# Varying a nanobody against bacterial thioredoxin

Target, bacterial thioredoxin: MKDVTDETFAAEVLQSEIPVVVDFWAPWCGPCRMVAPVLAELATQYEGRVKIVKVNSDENPGVVGDYGIVSIPTLNIYSGGELVKQVIGARPKAAYAQEIEALLSA

Starting binder, a nanobody: EVQLVESGGGLVQPGRSLTLSCAASGFTGPIDRMGWYRQAPGKQRELVAAIYGGTTKYADSVKGRFTISRDNAKNSIYLQMNSLRPEDTALYYCAAAASYPFNVRFYWGQGTQVTVSS

Predicted complex (target, then binder):
């Protein structure tokens, strides 16, 4: 999964031609480390249809502040440059897949 | 209710020192990480210093001038700011991260102003 920063967020997320799932995480976050392999699997599964990226919340307080991220992991789902869904906390793979499928059938 | 209360900000001359304090209360368990962030007018919030598990991290711009410390008995952190420069002028926020079963939650103070000016 690609690292996105305060400086690259607009180009990689807001200006993307396909929906983008953004994983807000930190190296010291235990639950974030538990979901990382799950998100990597989903990134492969939905390649070309959904872009999955990660933002290190320690190093990118600008984007964290702009979107009011108050806990991690948090998945923000963007479509057409707009935040359309937020999934808070560590979830099983099926729960994340359900949100992605709902996005793609809307 | 979880609270982070900053103190110690003020107006100081360049080259002088300040110590910021942050007292944490209302947490029911251990706080994984505490730190200081700052935001100058018209700029994004940036990390200044953080402490977790005995490890410290500093922004390059403050390294060697600022020191973060933590008193676990008081659930407090401090930021010793030496050799202050006008570029250090900002609203300084205390931040804490606490673990829950499926997430880590961030908590912020209201901020304390540091102004470095002649």
């Amino acid at each position: 999964m690609k690292d996105v920063t305060d400086e690259t967020f607009a180009a990689e997320v807001l200006q993307s031609e396909i929906p983008v799932v953004v994983d807000f995480w930190a190296p010291w976050c235990g639950p974030c480390r538990m979901v990382a392999p799950v998100l990597a699997e989903l990134a492969t599964q939905y390649e070309g249809r959904v872009k999955i990226v990660k933002v290190n919340s320690d190093e990118n307080p600008g984007v964290v502040g702009d979107y009011g991220i108050v806990s991690i992991p948090t998945l923000n789902i963007y479509s057409g440059g707009e935040l359309v869904k937020q999934v808070i906390g560590a979830r099983p793979k099926a729960a994340y897949a359900q949100e992605i499928e709902a996005l793609l059938s809307a | 209710e979880v609270q982070l209360v900053e103190s110690g900000g003020g107006l100081v001359q360049p080259g002088r020192s300040l110590t910021l304090s942050c007292a944490a209360s209302g947490f029911t368990g251990p706080i994984d990480r505490m730190g200081w962030y700052r935001q100058a007018p018209g700029k994004q919030r940036e990390l200044v210093a953080a402490i977790y598990g005995g490890t410290t991290k500093y922004a390059d711009s403050v390294k060697g001038r600022f020191t973060i410390s933590r008193d676990n008995a008081k659930n407090s952190i401090y930021l010793q700011m030496n050799s202050l420069r006008p570029e250090d002028t900002a609203l300084y926020y205390c931040a804490a991260a606490a673990s829950y079963p499926f997430n880590v939650r961030f908590y912020w103070g209201q901020g304390t102003q540091v102004t470095v000016s002649s």

The site spans the target's loops around Trp28, Asp58 and Val70 to Ile72. The nanobody's CDR3 loop pairs with the backbone of target Val70, Ile72 and Ala90, while all three CDRs touch target Trp28.

All structures and binding effects here come from computational prediction rather than laboratory tests. Numbering runs sequentially along each chain, without an antibody scheme. Each round mutates the baseline, the best nanobody so far, and mutations carry forward only where stated.

## Round 1: Arg33Ser and Lys57Thr

Serine goes in place of Arg33, and threonine in place of Lys57. The originals form salt bridges with target Asp58 and Glu59 respectively, and the arginine also touches target Trp28. With these mutations, predicted binding is greatly weakened. No reliable pose emerges, possibly because both charge pairs vanish together.

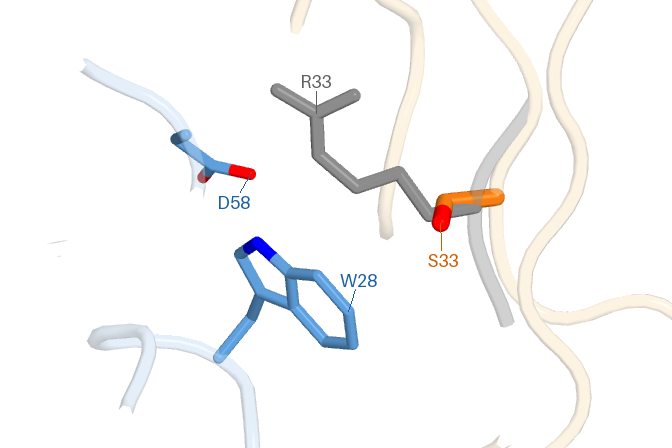
Arg33Ser, with the old side chain gray, the new one orange, and target Trp28 and Asp58 blue. Only one of the repeated predictions is pictured each time, with dashes for its possible hydrogen bonds; the discussion ignores those that don't recur across predictions.

## Round 2: Val104Met and Arg105Ile

Methionine in place of Val104 accompanies isoleucine in place of Arg105. The valine rests against target Trp28 and Cys29, the arginine against target Ser71. The prediction classes this mutant as roughly affinity-neutral. Methionine keeps valine's contacts, which may suffice, while isoleucine only grazes the target.

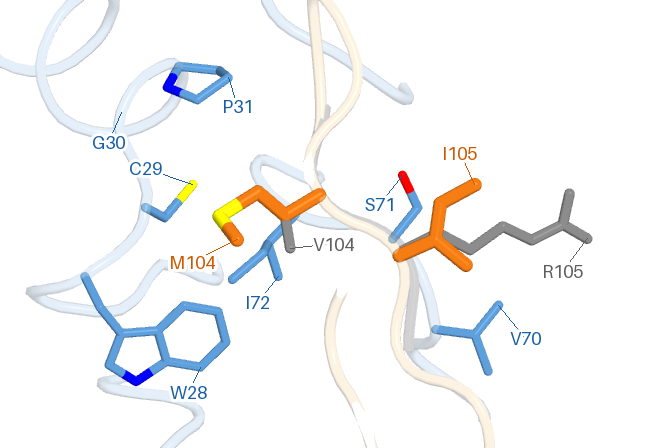
Val104Met and Arg105Ile beside target Trp28, Cys29 and Ser71.

## Round 3: Val104Gln and Arg105Gln

Glutamine stands in place of both Val104 and Arg105, at those same contacts. When the pair enters the baseline, modelled binding declines. Gln105 hydrogen-bonds to target Val70's backbone, but Gln104 sets a polar side chain against target Trp28, Cys29 and Ile72, probably a poor match.

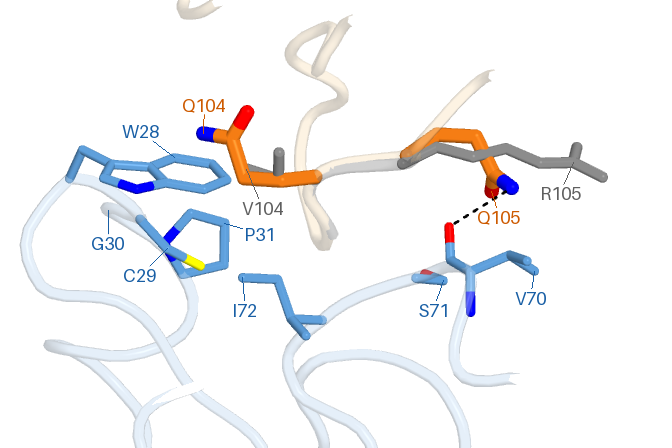
Val104Gln and Arg105Gln beside target Trp28, Val70 and Ile72.

## Round 4: Pro101Phe and Val104Gln

Phenylalanine in place of Pro101, which skims target Pro31, joins glutamine in place of Val104. Affinity is expected to decrease. Phe101 finds no lasting partner, and binder Phe102 loses its backbone bond to target Ala90. Either glutamine's polarity or a loosened loop could be responsible.

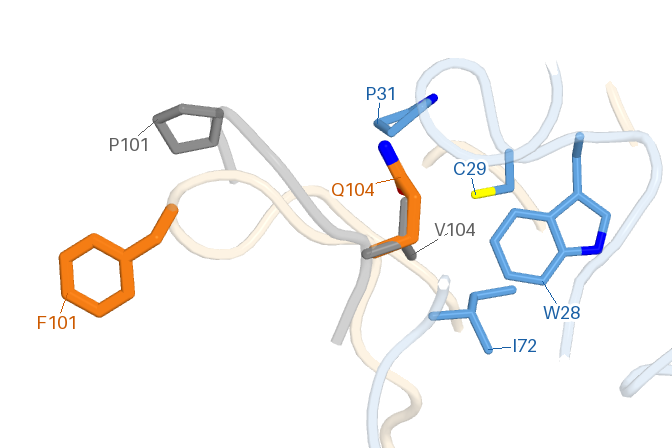
Pro101Phe and Val104Gln with target Trp28, Pro31 and Ile72.

## Round 5: Asn103Leu and Phe106Leu

Leucine goes in place of both Asn103, which touches target Ser71, and Phe106, which meets target Trp28, Ser57, Val70 and Ile72. Predicted binding is improved, and this becomes the baseline. Leu106 retains only target Val70, but Leu103 covers target Ser71 and Gly89, and that added packing may explain the gain.

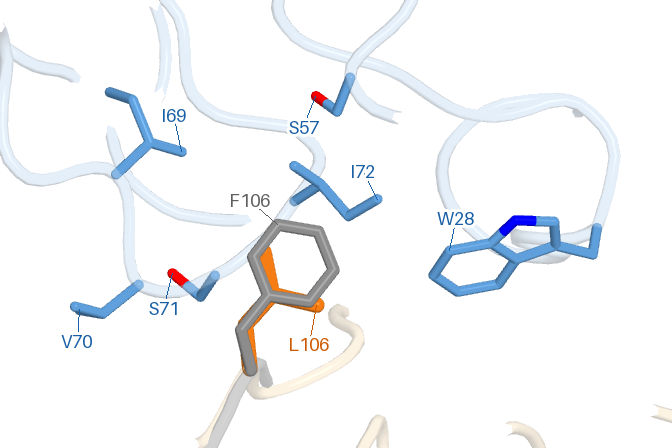
Phe106Leu among target Trp28, Ser57, Val70 and Ile72.

## Round 6: Arg105Leu and Leu106Ile

Leucine in place of Arg105, now only brushing the target, comes with isoleucine in place of Leu106, which contacts target Val70. The computed classification is about affinity-neutral. Both positions keep their contacts, suggesting some tolerance here, although binder Leu103 loses its packing.

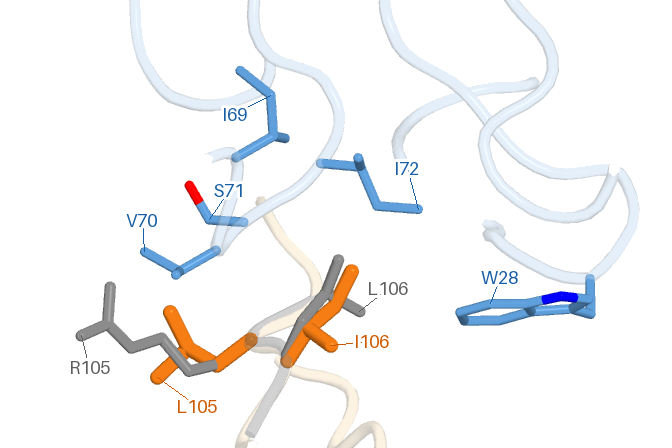
Arg105Leu and Leu106Ile near target Val70 and Ser71.

## Round 7: Arg33Thr and Arg105Glu

Threonine goes in place of Arg33, partner to target Trp28 and Asp58, and glutamate in place of the lightly engaged Arg105. With both introduced, predicted binding declines sharply. Thr33 keeps only the tryptophan contact. Removing two positive charges and adding a negative one may suit this acidic target poorly.

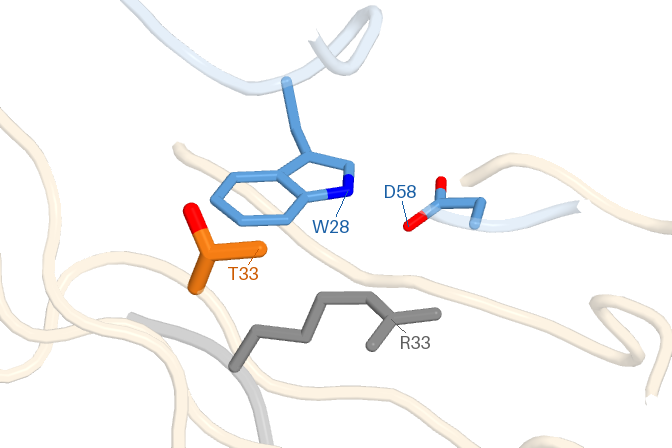
Arg33Thr beside target Trp28 and Asp58.

## Round 8: Arg33Ala and Tyr100Arg

Alanine in place of the salt-bridging Arg33 accompanies arginine in place of Tyr100, which grazes target Pro31. Affinity is expected to increase, and both mutations are kept.

Ala33 still touches target Trp28, which binder Leu106 now reaches too. Binder Tyr37 and Arg105 gain hydrogen bonds to the backbones of target Asp58 and Val70 respectively. The small alanine may allow closer seating, while Arg100, despite lacking a steady contact, preserves the net charge.

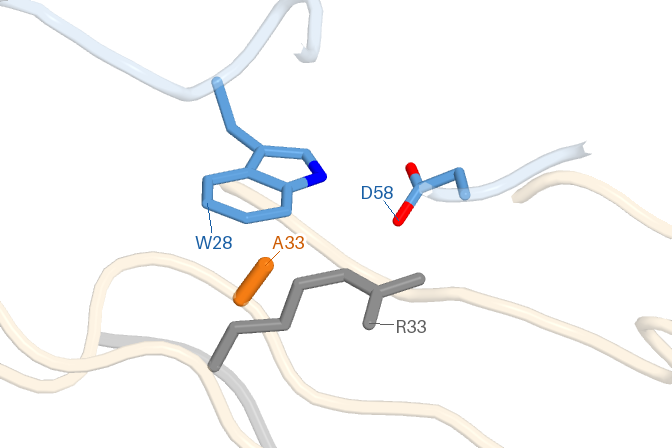
Arg33Ala beside target Trp28 and Asp58.

## Round 9: Val104Gln and Leu106Val

Glutamine goes in place of Val104, and valine in place of Leu106. Both originals touch target Trp28 and pair with the target's backbone. Modelled binding is severely weakened. No dependable pose remains, perhaps because one nonpolar contact turns polar while the other shortens.

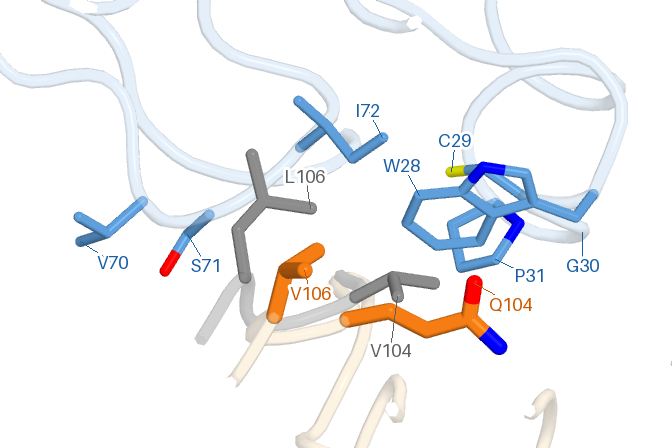
Val104Gln and Leu106Val with target Trp28, Val70 and Ile72.

## Round 10: Ala97Leu and Arg105His

Leucine in place of Ala97, which lies against target Trp28, joins histidine in place of Arg105, which bonds to target Val70's backbone. The mutant is predicted to be strongly affinity-reducing. Its placement is uncertain, though leucine plausibly crowds the tryptophan.

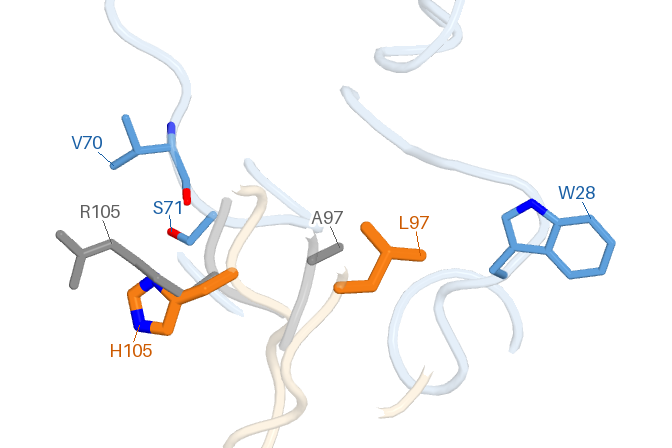
Ala97Leu and Arg105His with target Trp28, Val70 and Ser71.

## Round 11: Ala33Trp and Lys57Leu

Tryptophan goes in place of Ala33, beside target Trp28, and leucine in place of Lys57, which pairs with target Glu59. Computed binding falls steeply. Trp33 maintains its contact, but Leu57 has no stable partner. The lost salt bridge, the added bulk or both may be responsible.

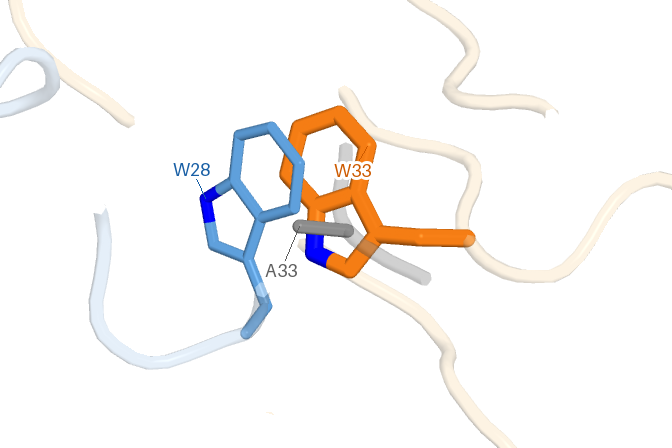
Ala33Trp beside target Trp28.

## Round 12: Tyr52Asn and Phe102Tyr

Asparagine in place of Tyr52, which leans on target Trp28, accompanies tyrosine in place of Phe102, backbone-bonded to target Ala90. Affinity is expected to decrease greatly. Tyr102 keeps that bond and adds packing, but binder Asn52, Ala33 and Leu106 no longer press against target Trp28, the likelier problem.

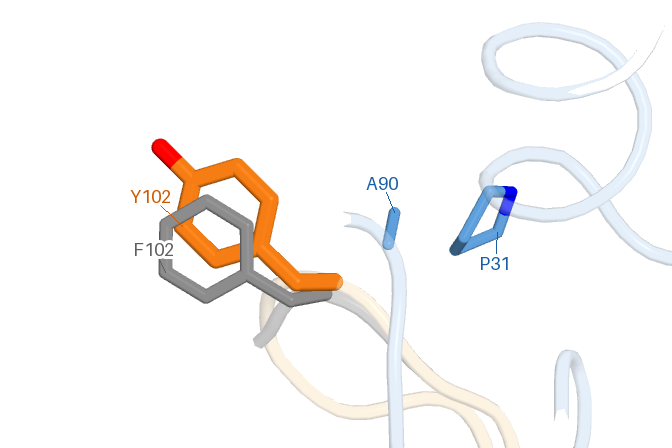
Phe102Tyr near target Pro31 and Ala90.

## Round 13: Leu103Ile and Val104Ile

Isoleucine stands in place of both Leu103, on target Ser71 and Gly89, and Val104, on target Trp28 and Cys29. Predicted binding is much weakened. Those contacts survive and Ile104 adds target Pro31 and Ile72, though binder Arg105 loses its hydrogen bond. The contacts hardly explain so large a drop.

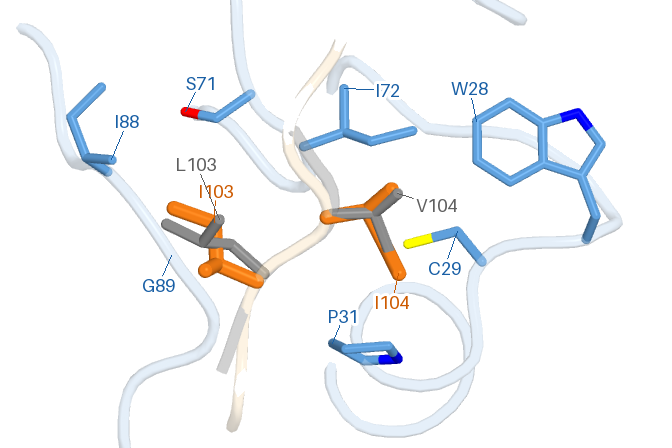
Leu103Ile and Val104Ile among target Trp28, Pro31, Ser71 and Gly89.

## Round 14: Val104Tyr and Arg105Ile

Tyrosine goes in place of Val104, beside target Trp28 and Cys29, and isoleucine in place of the hydrogen-bonding Arg105. The modelled verdict is strongly affinity-reducing. Tyr104 also reaches target Pro31, while Ile105 loses the bond to target Val70. Since isoleucine is tolerated in round 2, the bulky ring seems the likelier cause.

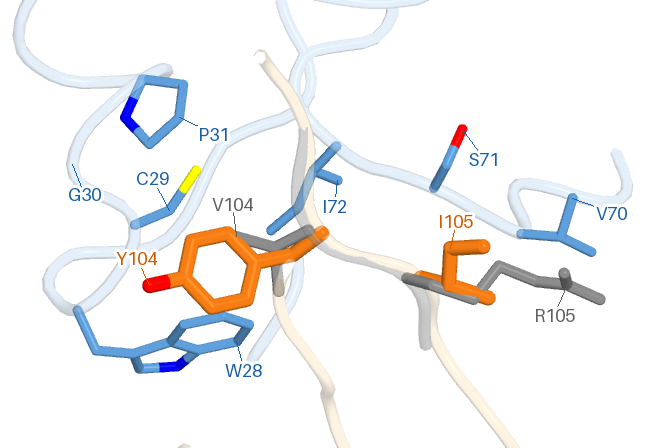
Val104Tyr and Arg105Ile near target Trp28, Pro31 and Val70.

## Round 15: Leu103Asn and Arg105Gln

Asparagine in place of Leu103, on target Ser71 and Gly89, joins glutamine in place of Arg105, bonded to target Val70. With these introduced, predicted binding declines. Gln105 preserves that bond, while Asn103 trades packing for a hydrogen bond to target Ser71, apparently a poor exchange. Lost charge may contribute.

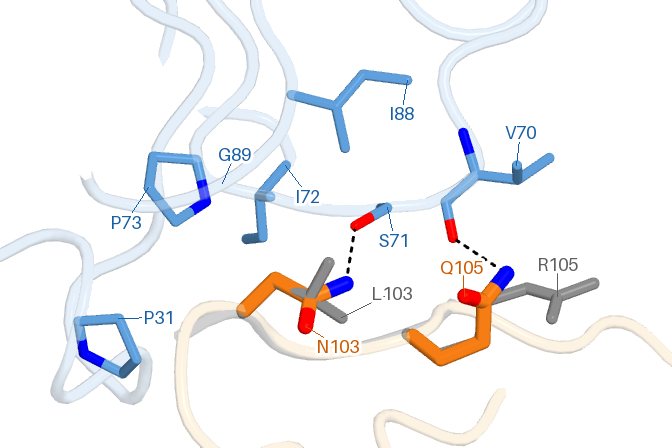
Leu103Asn and Arg105Gln near target Val70, Ser71 and Gly89.

## Round 16: Ala97Ile and Leu103Phe

Isoleucine goes in place of Ala97, against target Trp28, and phenylalanine in place of Leu103, against target Ser71 and Gly89. Affinity is expected to drop sharply. No convincing complex forms, and either larger side chain could be too bulky.

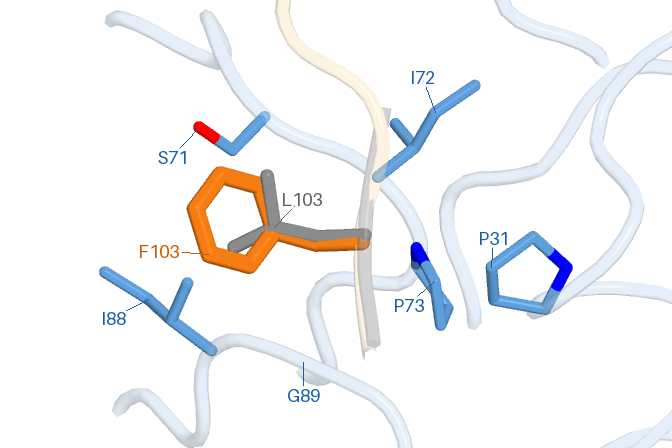
Leu103Phe with target Ser71, Pro73 and Gly89.

## Round 17: Phe102Leu and Val104Ala

Leucine in place of Phe102 accompanies alanine in place of Val104. The originals pair with the backbones of target Ala90 and Ile72 respectively. Computed binding is greatly weakened. Both bonds persist, but Ala104 loses target Cys29 and binder Arg105 loses its hydrogen bond. Alanine may underfill the space.

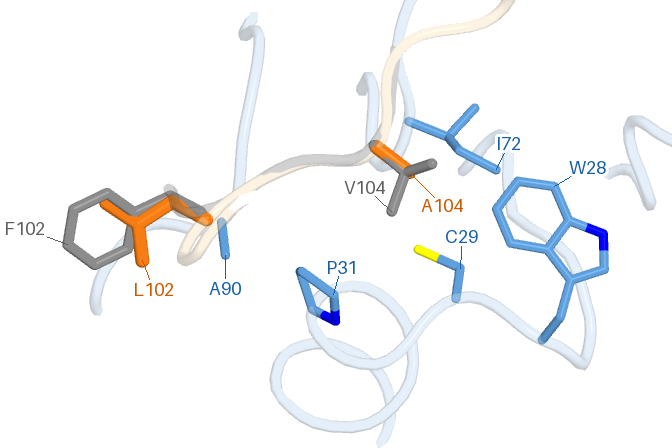
Phe102Leu and Val104Ala with target Trp28, Cys29 and Ala90.

## Round 18: Thr55Ile and Ala97Gly

Isoleucine goes in place of Thr55, which has no consistent target contact, and glycine in place of Ala97, against target Trp28. The prediction classes this mutant as affinity-enhancing, and it becomes the baseline. Ile55 remains unengaged and Gly97 only brushes target Trp28, but binder Asp32 now rests on that ring. Removing a methyl group may let it settle deeper.

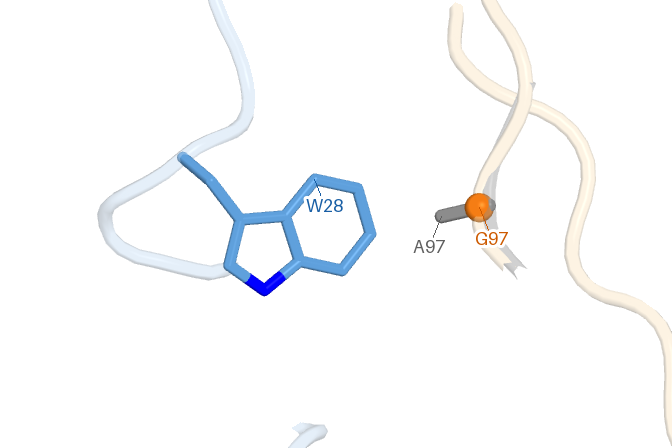
Ala97Gly beside target Trp28.

## What this target wants

The best design combines Ala33, Ile55, Gly97, Arg100, Leu103 and Leu106, and is predicted to bind far better than the start.

Final sequence: EVQLVESGGGLVQPGRSLTLSCAASGFTGPIDAMGWYRQAPGKQRELVAAIYGGITKYADSVKGRFTISRDNAKNSIYLQMNSLRPEDTALYYCAAGASRPFLVRLYWGQGTQVTVSS

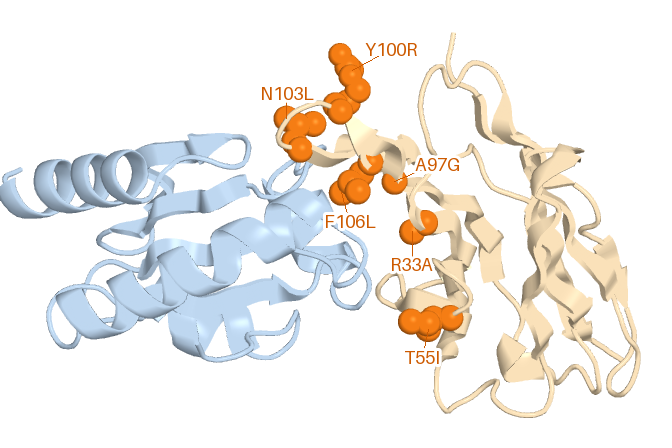
The final complex, with the target pale blue, the binder pale orange and side chains that differ from the start as orange spheres.

The predictions favor a snug enclosure of target Trp28 by binder Asp32, Ala33, Tyr52, Val104 and Leu106, with a tiny residue at 97 leaving room. They also favor backbone pairing from binder positions 102, 104 and 106 to target Ala90, Ile72 and Val70 respectively. Along that stretch, the preferred side chains are nonpolar: phenylalanine at 102, leucine at 103 and 106, and valine at 104, where methionine appears tolerated.

At the acidic edge, the favored design keeps binder Lys57 paired with target Glu59 and binder Tyr37 bonded to target Asp58's backbone. The salt bridge from binder position 33 appears dispensable.

The predictions disfavor bulk at binder position 97, glutamine, alanine or tyrosine at 104, loss of Tyr52 or Lys57, and a strong shift toward negative charge. Even isoleucine at both 103 and 104 fares badly. Because the mutations come in pairs, each single-position preference remains an inference.